The surface that this nanobody covered on the MCM-like protein MJ0961 of Methanocaldococcus jannaschii was made up of several strands, together with adjoining helices and loops. It presented isoleucine, valine, threonine and aromatic side chains among charged groups of both signs. All structures and outcomes described here were predicted by computation, and none was measured experimentally.

Target sequence: RNEELIETLNELGRKKNIIDILSNYLISQIKGYELVKKAIFLQQIKGAFKFLPDGTPLRRDSHILLITDPGIGKSTMLRRIARLFPQNAYASVTTATGGGLTAIVTREATEIGDGWVVKPGVFVRANEGTACIDELTVDKNVMKYILEAMESQTIHVNKGGINVKLPARCAVLAACNPKRGRFDRNLTVIEQIDIPAPLLSRFDLIFPLMDKPNRKSDEEIAEHILNTHIETATKDYKILGAIDIDGITVDEKLLKYYIIYARSCAYIEENQDLYLGEFDETKLIMPYLTDKAKKMIKKYYLEMRKLGEGDNPIPITARQLEAIIRIAEMHAKARLSDKVEDVDAEVAISIIDDCLKQVAYD

Starting nanobody: EVQLVESGGGVVQPGGSLRLSCAASGFTFSSYALYWYRQAAGIERELIASIDSGGSTNYVDSVKGRFTISRDNSENTMYLQMNSLRAEDTGLYYCATDYYDFLTGSEYDYWGQGTLVTVSS

The predicted pose of the binder on its target:
Amino acid sequence: RNEELIETLNELGRKKNIIDILSNYLISQIKGYELVKKAIFLQQIKGAFKFLPDGTPLRRDSHILLITDPGIGKSTMLRRIARLFPQNAYASVTTATGGGLTAIVTREATEIGDGWVVKPGVFVRANEGTACIDELTVDKNVMKYILEAMESQTIHVNKGGINVKLPARCAVLAACNPKRGRFDRNLTVIEQIDIPAPLLSRFDLIFPLMDKPNRKSDEEIAEHILNTHIETATKDYKILGAIDIDGITVDEKLLKYYIIYARSCAYIEENQDLYLGEFDETKLIMPYLTDKAKKMIKKYYLEMRKLGEGDNPIPITARQLEAIIRIAEMHAKARLSDKVEDVDAEVAISIIDDCLKQVAYD
Amino acid sequence: EVQLVESGGGVVQPGGSLRLSCAASGFTFSSYALYWYRQAAGIERELIASIDSGGSTNYVDSVKGRFTISRDNSENTMYLQMNSLRAEDTGLYYCATDYYDFLTGSEYDYWGQGTLVTVSS
Repeated sequence: RNEELIETLNELGRKKNIIDILSNYLISQIKGYELVKKAIFLQQIKGAFKFLPDGTPLRRDSHILLITDPGIGKSTMLRRIARLFPQNAYASVTTATGGGLTAIVTREATEIGDGWVVKPGVFVRANEGTACIDELTVDKNVMKYILEAMESQTIHVNKGGINVKLPARCAVLAACNPKRGRFDRNLTVIEQIDIPAPLLSRFDLIFPLMDKPNRKSDEEIAEHILNTHIETATKDYKILGAIDIDGITVDEKLLKYYIIYARSCAYIEENQDLYLGEFDETKLIMPYLTDKAKKMIKKYYLEMRKLGEGDNPIPITARQLEAIIRIAEMHAKARLSDKVEDVDAEVAISIIDDCLKQVAYD
Repeated sequence: EVQLVESGGGVVQPGGSLRLSCAASGFTFSSYALYWYRQAAGIERELIASIDSGGSTNYVDSVKGRFTISRDNSENTMYLQMNSLRAEDTGLYYCATDYYDFLTGSEYDYWGQGTLVTVSS
């Protein structure tokens, strides 16, 4: 069947720096921002498939907010992710309606008469994928729909005799500019976020991306831009997007297969398209949290709670603890492991810690 | 306990001015967006102005250029300066916030009791 493909994927997974390589490959249009690229890559892998005692599934998705200076490439990142899988979707809040984000109910004529039609919005279309929400702005009506989709992961439609519950189990990758369009270095990051606190608190990771002049970084960016223009000038775009990893040619197709394989850890549905296959839950291998990883995550959480006791209390809660666990699970899955080990916890902690320090303390 | 208390309403002639205040307590005022809503008799409340934690503002078209929302984080108070008042501005004015209880993860909508503004000749 796919035995050669599986062997190739497993070989890639054994490489120590595979996550760094694949995350940079996924978002190759932008130079730098390696931690952000890693977080977005891990977001595509998803957390472990788990349930509460009453059978309710635990949230597997982490939500990411990018707050960027102009020209960093936030829309490019979002559109790249939106095109990655058919289950991913893109919308700009400035052009979207509440129905366009959730569901539109319309009457349409049929041969017998009129019927009610439900047309899925972005959050429903992105079920089991990623909803890429660009130009996140806050309108009272739009905010309610975004909050509902992110919290309950369902959209209720009760209109025109239709009473349905549409799944919207998606990750959110959102982007916006600072309040005044560009970061002001004299203000903290949190002071410059134009997002109400209820909505802001739904994001597990908040990344401020500032356009900070740096001669060495500017040289690297210029080289990347020039190389991109050279590559796009050739006639065979499929070949231009490939990289070599120890004799293995990795292109868009192999990247997609790796992500799908990492999501399930051991099962790839044969047939037409791996990312469209239905997963049999009995065949999934989900990494379990080892005692060492658990102790490391607990230690970090308690230390951050302790920092909040002083003159500058920072409220770290169970939501952040759950976010660290999800990211550690994503990292373990991304290296094709059945265990969440201390290395996975360390990466998850470093991502969360970086976000908290930039937003809360900077 | 979260509390929002409006003041400054009253009776005013068309073309006149009023300044509404909303005194807030029970939460970290500087971290949250604040809203002014208006309710005329027989209709639902409408959002007319908002101000986020950084002072960025937004207005419904019918009040743009006439109303100014502002906040004073040192006094935990939000304001609405209403100029060039019209008869259709008559109604109850509410301040509100979308408070998020970070410790429980629960969301709450908090409203003041409203202050009446009457514009009549």

Numbering runs sequentially along each chain, without an antibody scheme, and residues belong to the binder unless assigned to the target. Each round was compared with the parent sequence, the best design up to that point.

Round 1 introduced S53W and S56W into CDR2, and predicted binding remained equally poor. Neither the starting nanobody nor the variant could be placed reliably on the target, despite the added aromatic surface, and the edits were dropped.

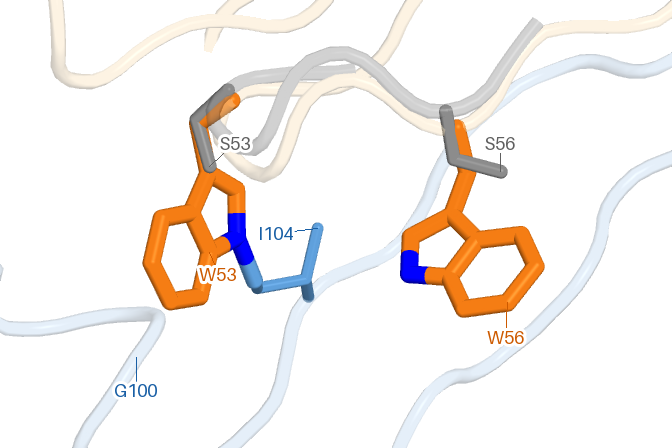
S53W and S56W near target G100 and I104, with old side chains in gray, new ones in orange and target residues in blue. Throughout, dashed lines are the polar contacts of just the one model drawn; the text counts only contacts that most of the models share.

Round 2 combined A33T in CDR1 with S53T in CDR2, and predicted binding was far stronger. The nanobody now had a defined position, with T33 against target T106 and T53 grazing target I104. Small branched side chains may have suited the similarly branched residues of this strand, although the two contributions could not be separated. Both edits were kept.

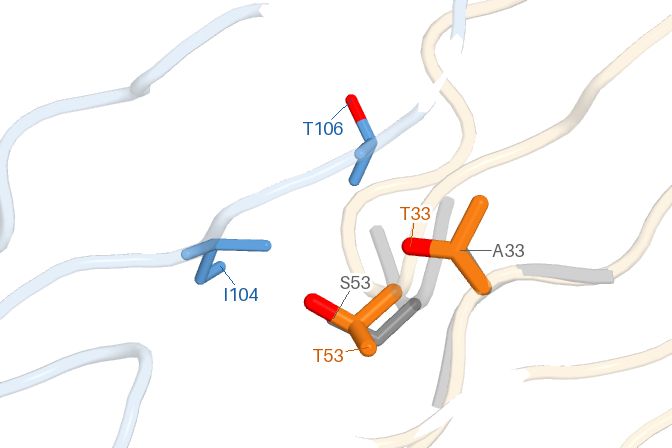
S53T and A33T with target I104 and T106.

In round 3, G54Y in CDR2 greatly improved the modelled interface. Glycine had made no lasting contact, whereas tyrosine lay against target G100 and I104, and Y99 in CDR3 gained a hydrogen bond to target Y145. The ring probably covered surface left open by the target glycine's lack of a side chain. Y54 entered the parent sequence.

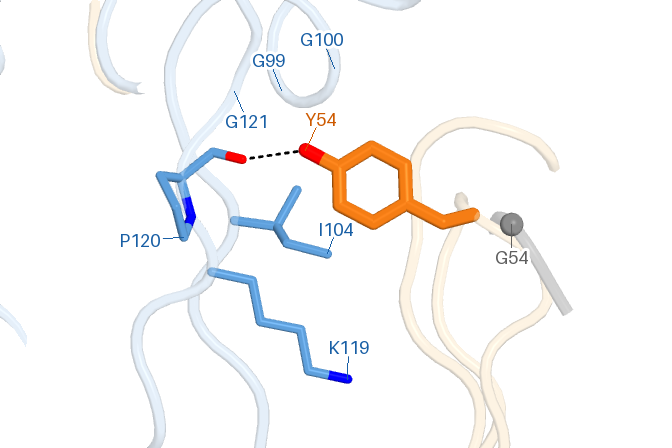
G54Y with target G100, I104 and K119.

Round 4 paired S30R in CDR1 with Y110H in CDR3 and was computed to be unfavorable. Where serine had only brushed target T97, R30 formed a salt bridge with target D139 and a hydrogen bond to the backbone of target A96. Position 110 had no stable contact in either form. CDR3 gained contacts with target K159 and G160, but the bond from Y99 to target Y145 disappeared, which may have outweighed the gains. The pair was discarded.

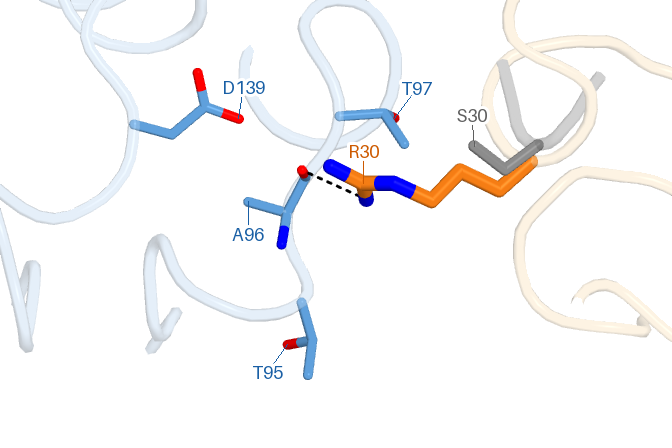
S30R with target A96, T97 and D139.

With T33S, Y54G and S56D in round 5, predicted binding was weaker. S33 still met target T106, and position 56 stayed at the fringe of target K119. Losing the ring over target G100 and I104 was the likeliest cost, and new hydrogen bonds from Y37 and S50 apparently did not repay it. The parent sequence stood.

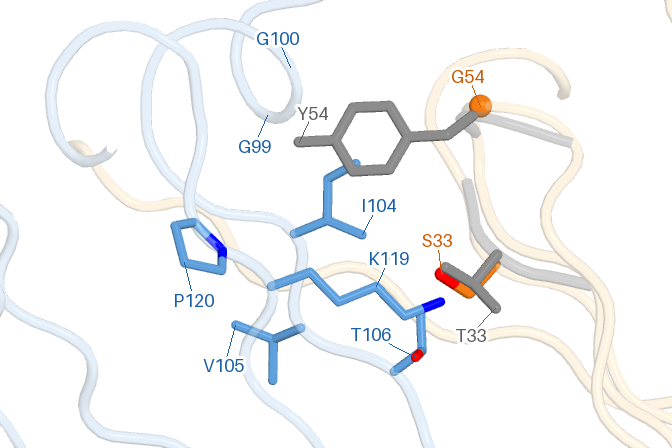
Y54G and T33S with target G100, I104 and T106.

Round 6 tested T33E with Y54G; the modelled interface deteriorated sharply, and both were rejected. No reliable binding arrangement remained. Besides the loss of tyrosine packing, a carboxylate may have been poorly accommodated where threonine had met target T106.

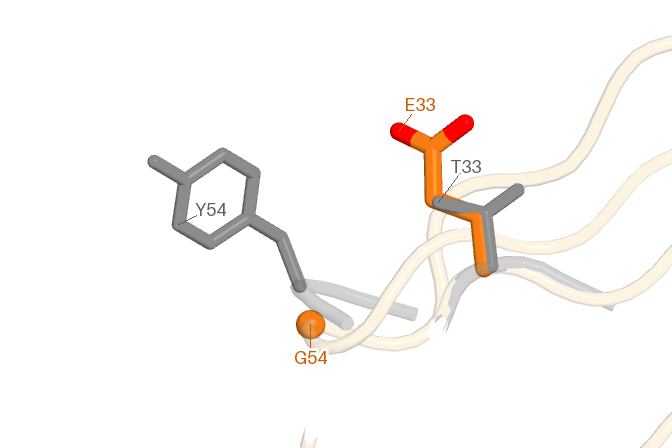
Close-up of Y54G and T33E.

Y54H and the CDR3 edit E107W, in round 7, were expected to hurt severely and were not retained. They replaced the tyrosine on target G100 and I104 and the glutamate beside target K159. The variant's placement was uncertain, so neither the smaller, more polar ring nor the bulky replacement for the acid could be singled out.

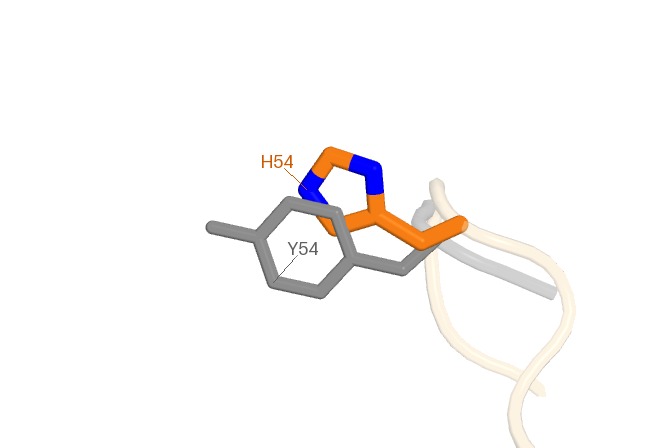
Close-up of Y54H.

Round 8 combined Y54G with Y108F in CDR3, and predicted binding was probably weaker. Neither residue at 108 engaged the target steadily. The packing at 54 vanished, as did the contacts of Y99 with target Y145 and F102 with target I155, suggesting that Y54 might also help seat CDR3. Neither edit was kept.

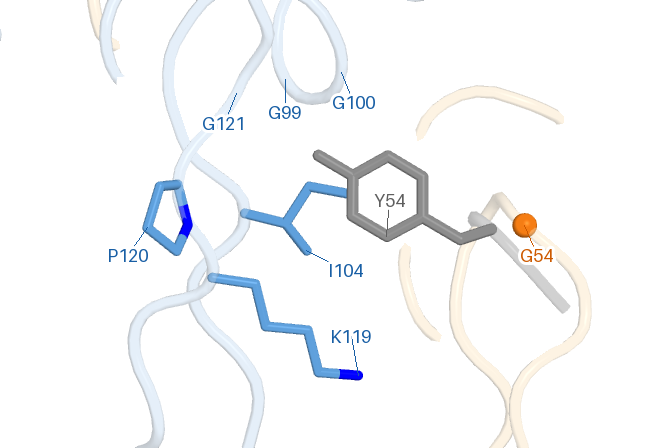
Y54G with target G100, I104 and K119.

In round 9, S30R and the CDR3 edit F102W were computed to be slightly favorable. R30 again reached target A96 and D139, and also rested on target T97. W102 preserved phenylalanine's packing against target T102 and I155, extended it to target Y145 and E148, and hydrogen-bonded to target T102, as suits a larger ring with an NH donor. E107 also gained a salt bridge with target K159. Both edits were carried forward, with the credit unresolved.

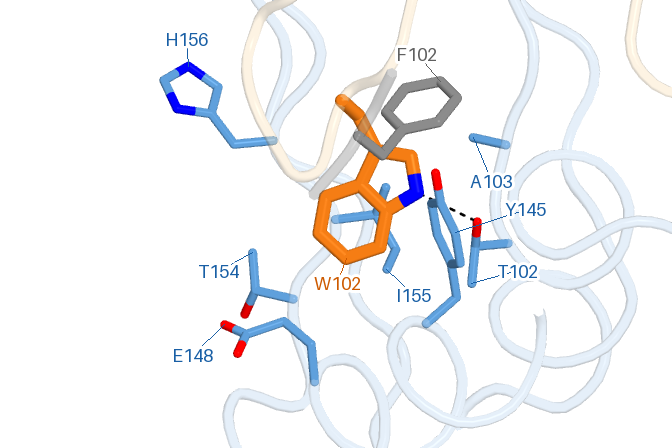
F102W with target T102, Y145, E148 and I155.

The framework edit D61K, in round 10, left predicted binding essentially unchanged. Lysine reached target E111, whereas aspartate had lacked a steady partner, and Y37 and Y54 gained hydrogen bonds. The contacts did not explain the absence of a benefit, and D61 stayed.

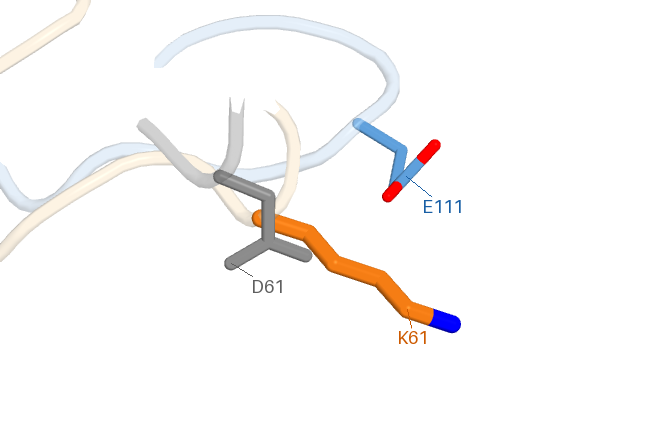
D61K with target E111.

Round 11 made L103I in CDR3, and the modelled interface improved. Both isomers lay against target K144, Y145 and E148, so the partners alone offered no explanation. Branching nearer the backbone may have fitted the helix better or steadied the loop. I103 joined the parent sequence.

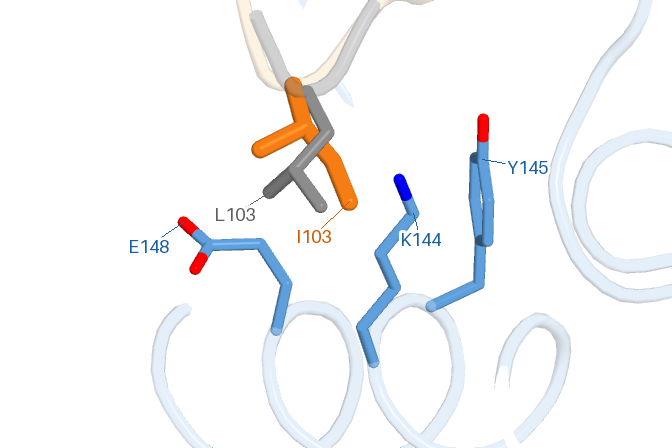
L103I with target K144, Y145 and E148.

T33Q and S56D, in round 12, were computed to be roughly neutral. Glutamine kept the contact with target T106 and reached target I104 and the backbone of target V105, while D56 turned a marginal contact with target K119 into a salt bridge. The cost of desolvating these groups, or the lost packing of D101 on target Y145, may have offset the gains. The pair was set aside.

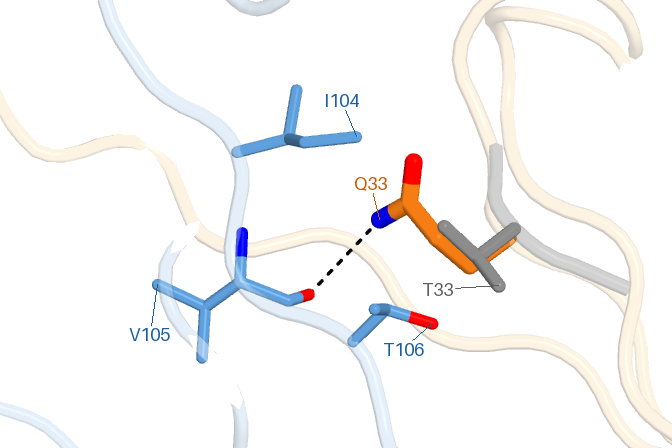
T33Q with target I104, V105 and T106.

Round 13 joined T33Q to D109E in CDR3, with little change in predicted binding. Q33 again bonded to the backbone of target V105, and the longer E109 formed a salt bridge with target R107 that aspartate had not made. R30 lost its bond to target A96. Salt bridges compete with water, which may have limited the return, and neither edit was adopted.

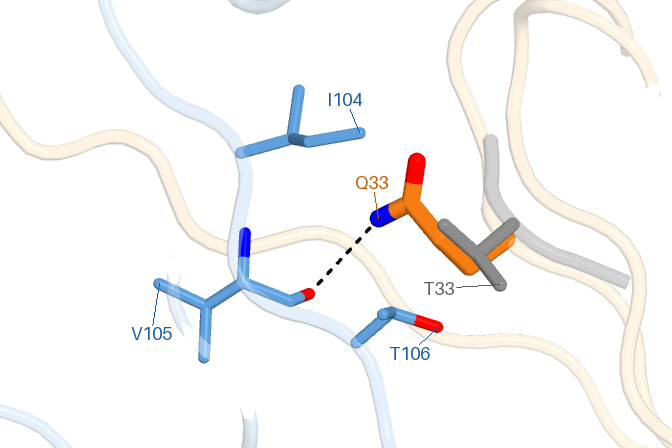
T33Q beside target I104, V105 and T106.

In round 14, W102L weakened predicted binding. Leucine touched target A103 and V157 in place of tryptophan's partners, target T102, Y145, E148 and I155, and its side chain could donate no hydrogen bond. D52, Y99 and Y100 also lost contacts, although S31 and D98 gained some. The site appeared to prefer a broad aromatic ring, and W102 remained.

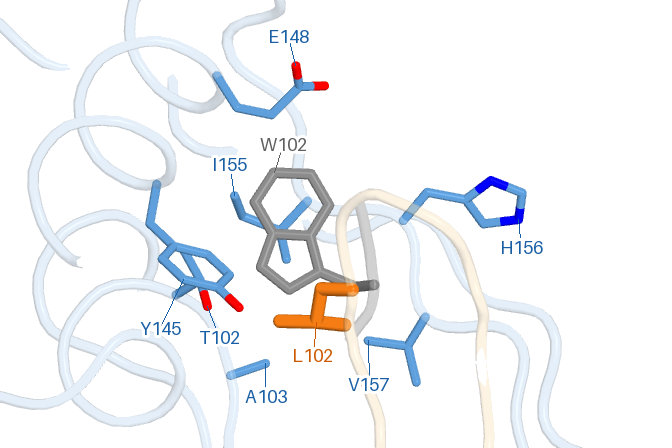
W102L with target T102, A103, Y145, E148, I155 and V157.

The CDR1 edits S31D and T33Q, in round 15, were expected to help slightly. D31, like serine, only skimmed target T97. Q33 spanned target I104 and T106, and Y35 gained a hydrogen bond to the latter. That bond had also appeared in both neutral Q33 variants, so the source of the small gain was unclear. Both edits were kept.

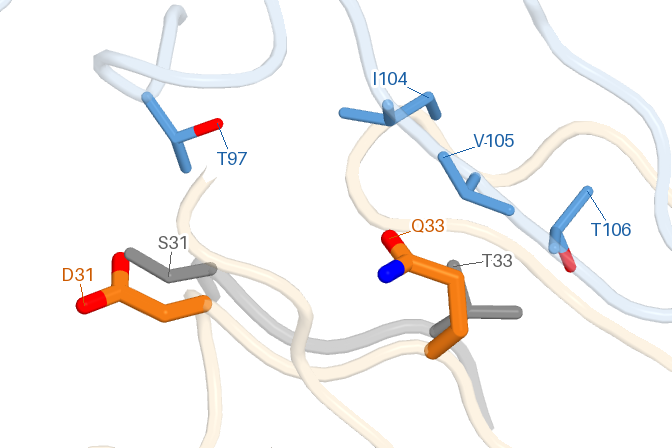
T33Q and S31D with target T97, I104 and T106.

Round 16 introduced D101Q into CDR3 and was computed to be highly unfavorable. Aspartate had both packed against and hydrogen-bonded to target Y145; with glutamine, the complex could no longer be modelled with confidence. The short, charged side chain probably mattered for that contact or for the loop's shape, and it was retained.

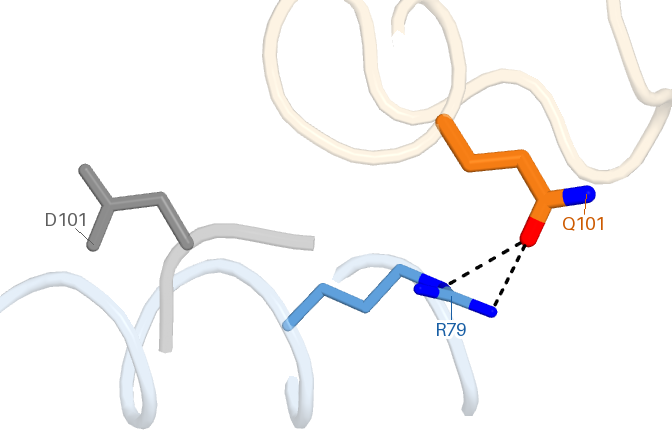
D101Q with target R79.

With D52E in CDR2 and Y99A and D109Q in CDR3, round 17 gave far weaker predicted binding and no dependable placement. D52 had lain on target I104 and paired with target K119, Y99 had bonded to target Y145, and D109 had scarcely reached target K159. The first two were the more plausible losses, but none was tested alone. All three edits were rejected.

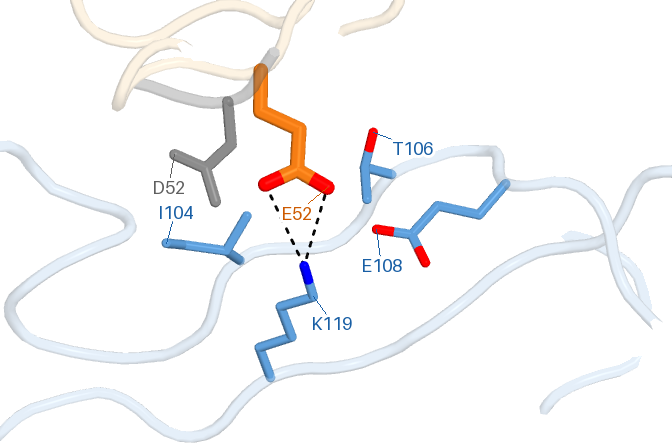
D52E with target I104, T106, E108 and K119.

The best design came from round 15 and carried S30R, S31D, A33Q, S53T, G54Y, F102W and L103I. Its interface was modelled with confidence, and its predicted binding was far stronger than that of the starting nanobody.

Final sequence: EVQLVESGGGVVQPGGSLRLSCAASGFTFRDYQLYWYRQAAGIERELIASIDTYGSTNYVDSVKGRFTISRDNSENTMYLQMNSLRAEDTGLYYCATDYYDWITGSEYDYWGQGTLVTVSS

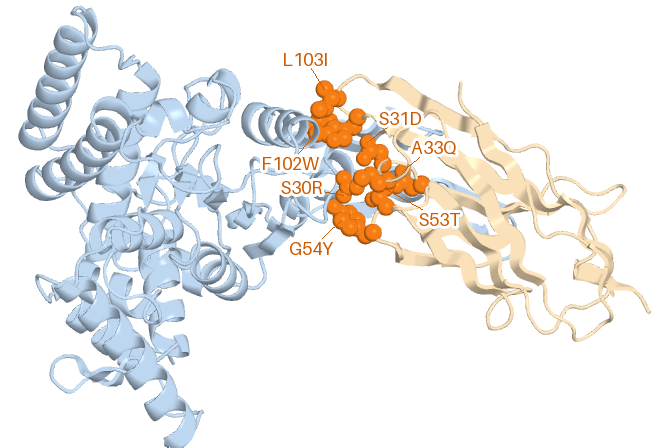
The final complex, with the target in pale blue, the binder in pale orange and side chains that differ from the start as orange spheres.

Overall, the predictions favored a binder that engaged both the target's strands and the adjoining helices. They preferred tyrosine at 54 over target G100, an uncharged threonine or glutamine at 33 against target T106, and, around target Y145, aspartate at 101, tryptophan at 102 and isoleucine at 103. Y99 also bonded to that tyrosine, while Y35, L47, S50, N58 and Y100 lined the strands. R30, D52 and E107 complemented the charges of target D139, K119 and K159, respectively. The predictions disfavored leucine at 102, glutamine at 101, and combinations that removed Y54 or altered D52 and Y99. Variants with added charge pairs at 56, 61 or 109 brought no computed advantage.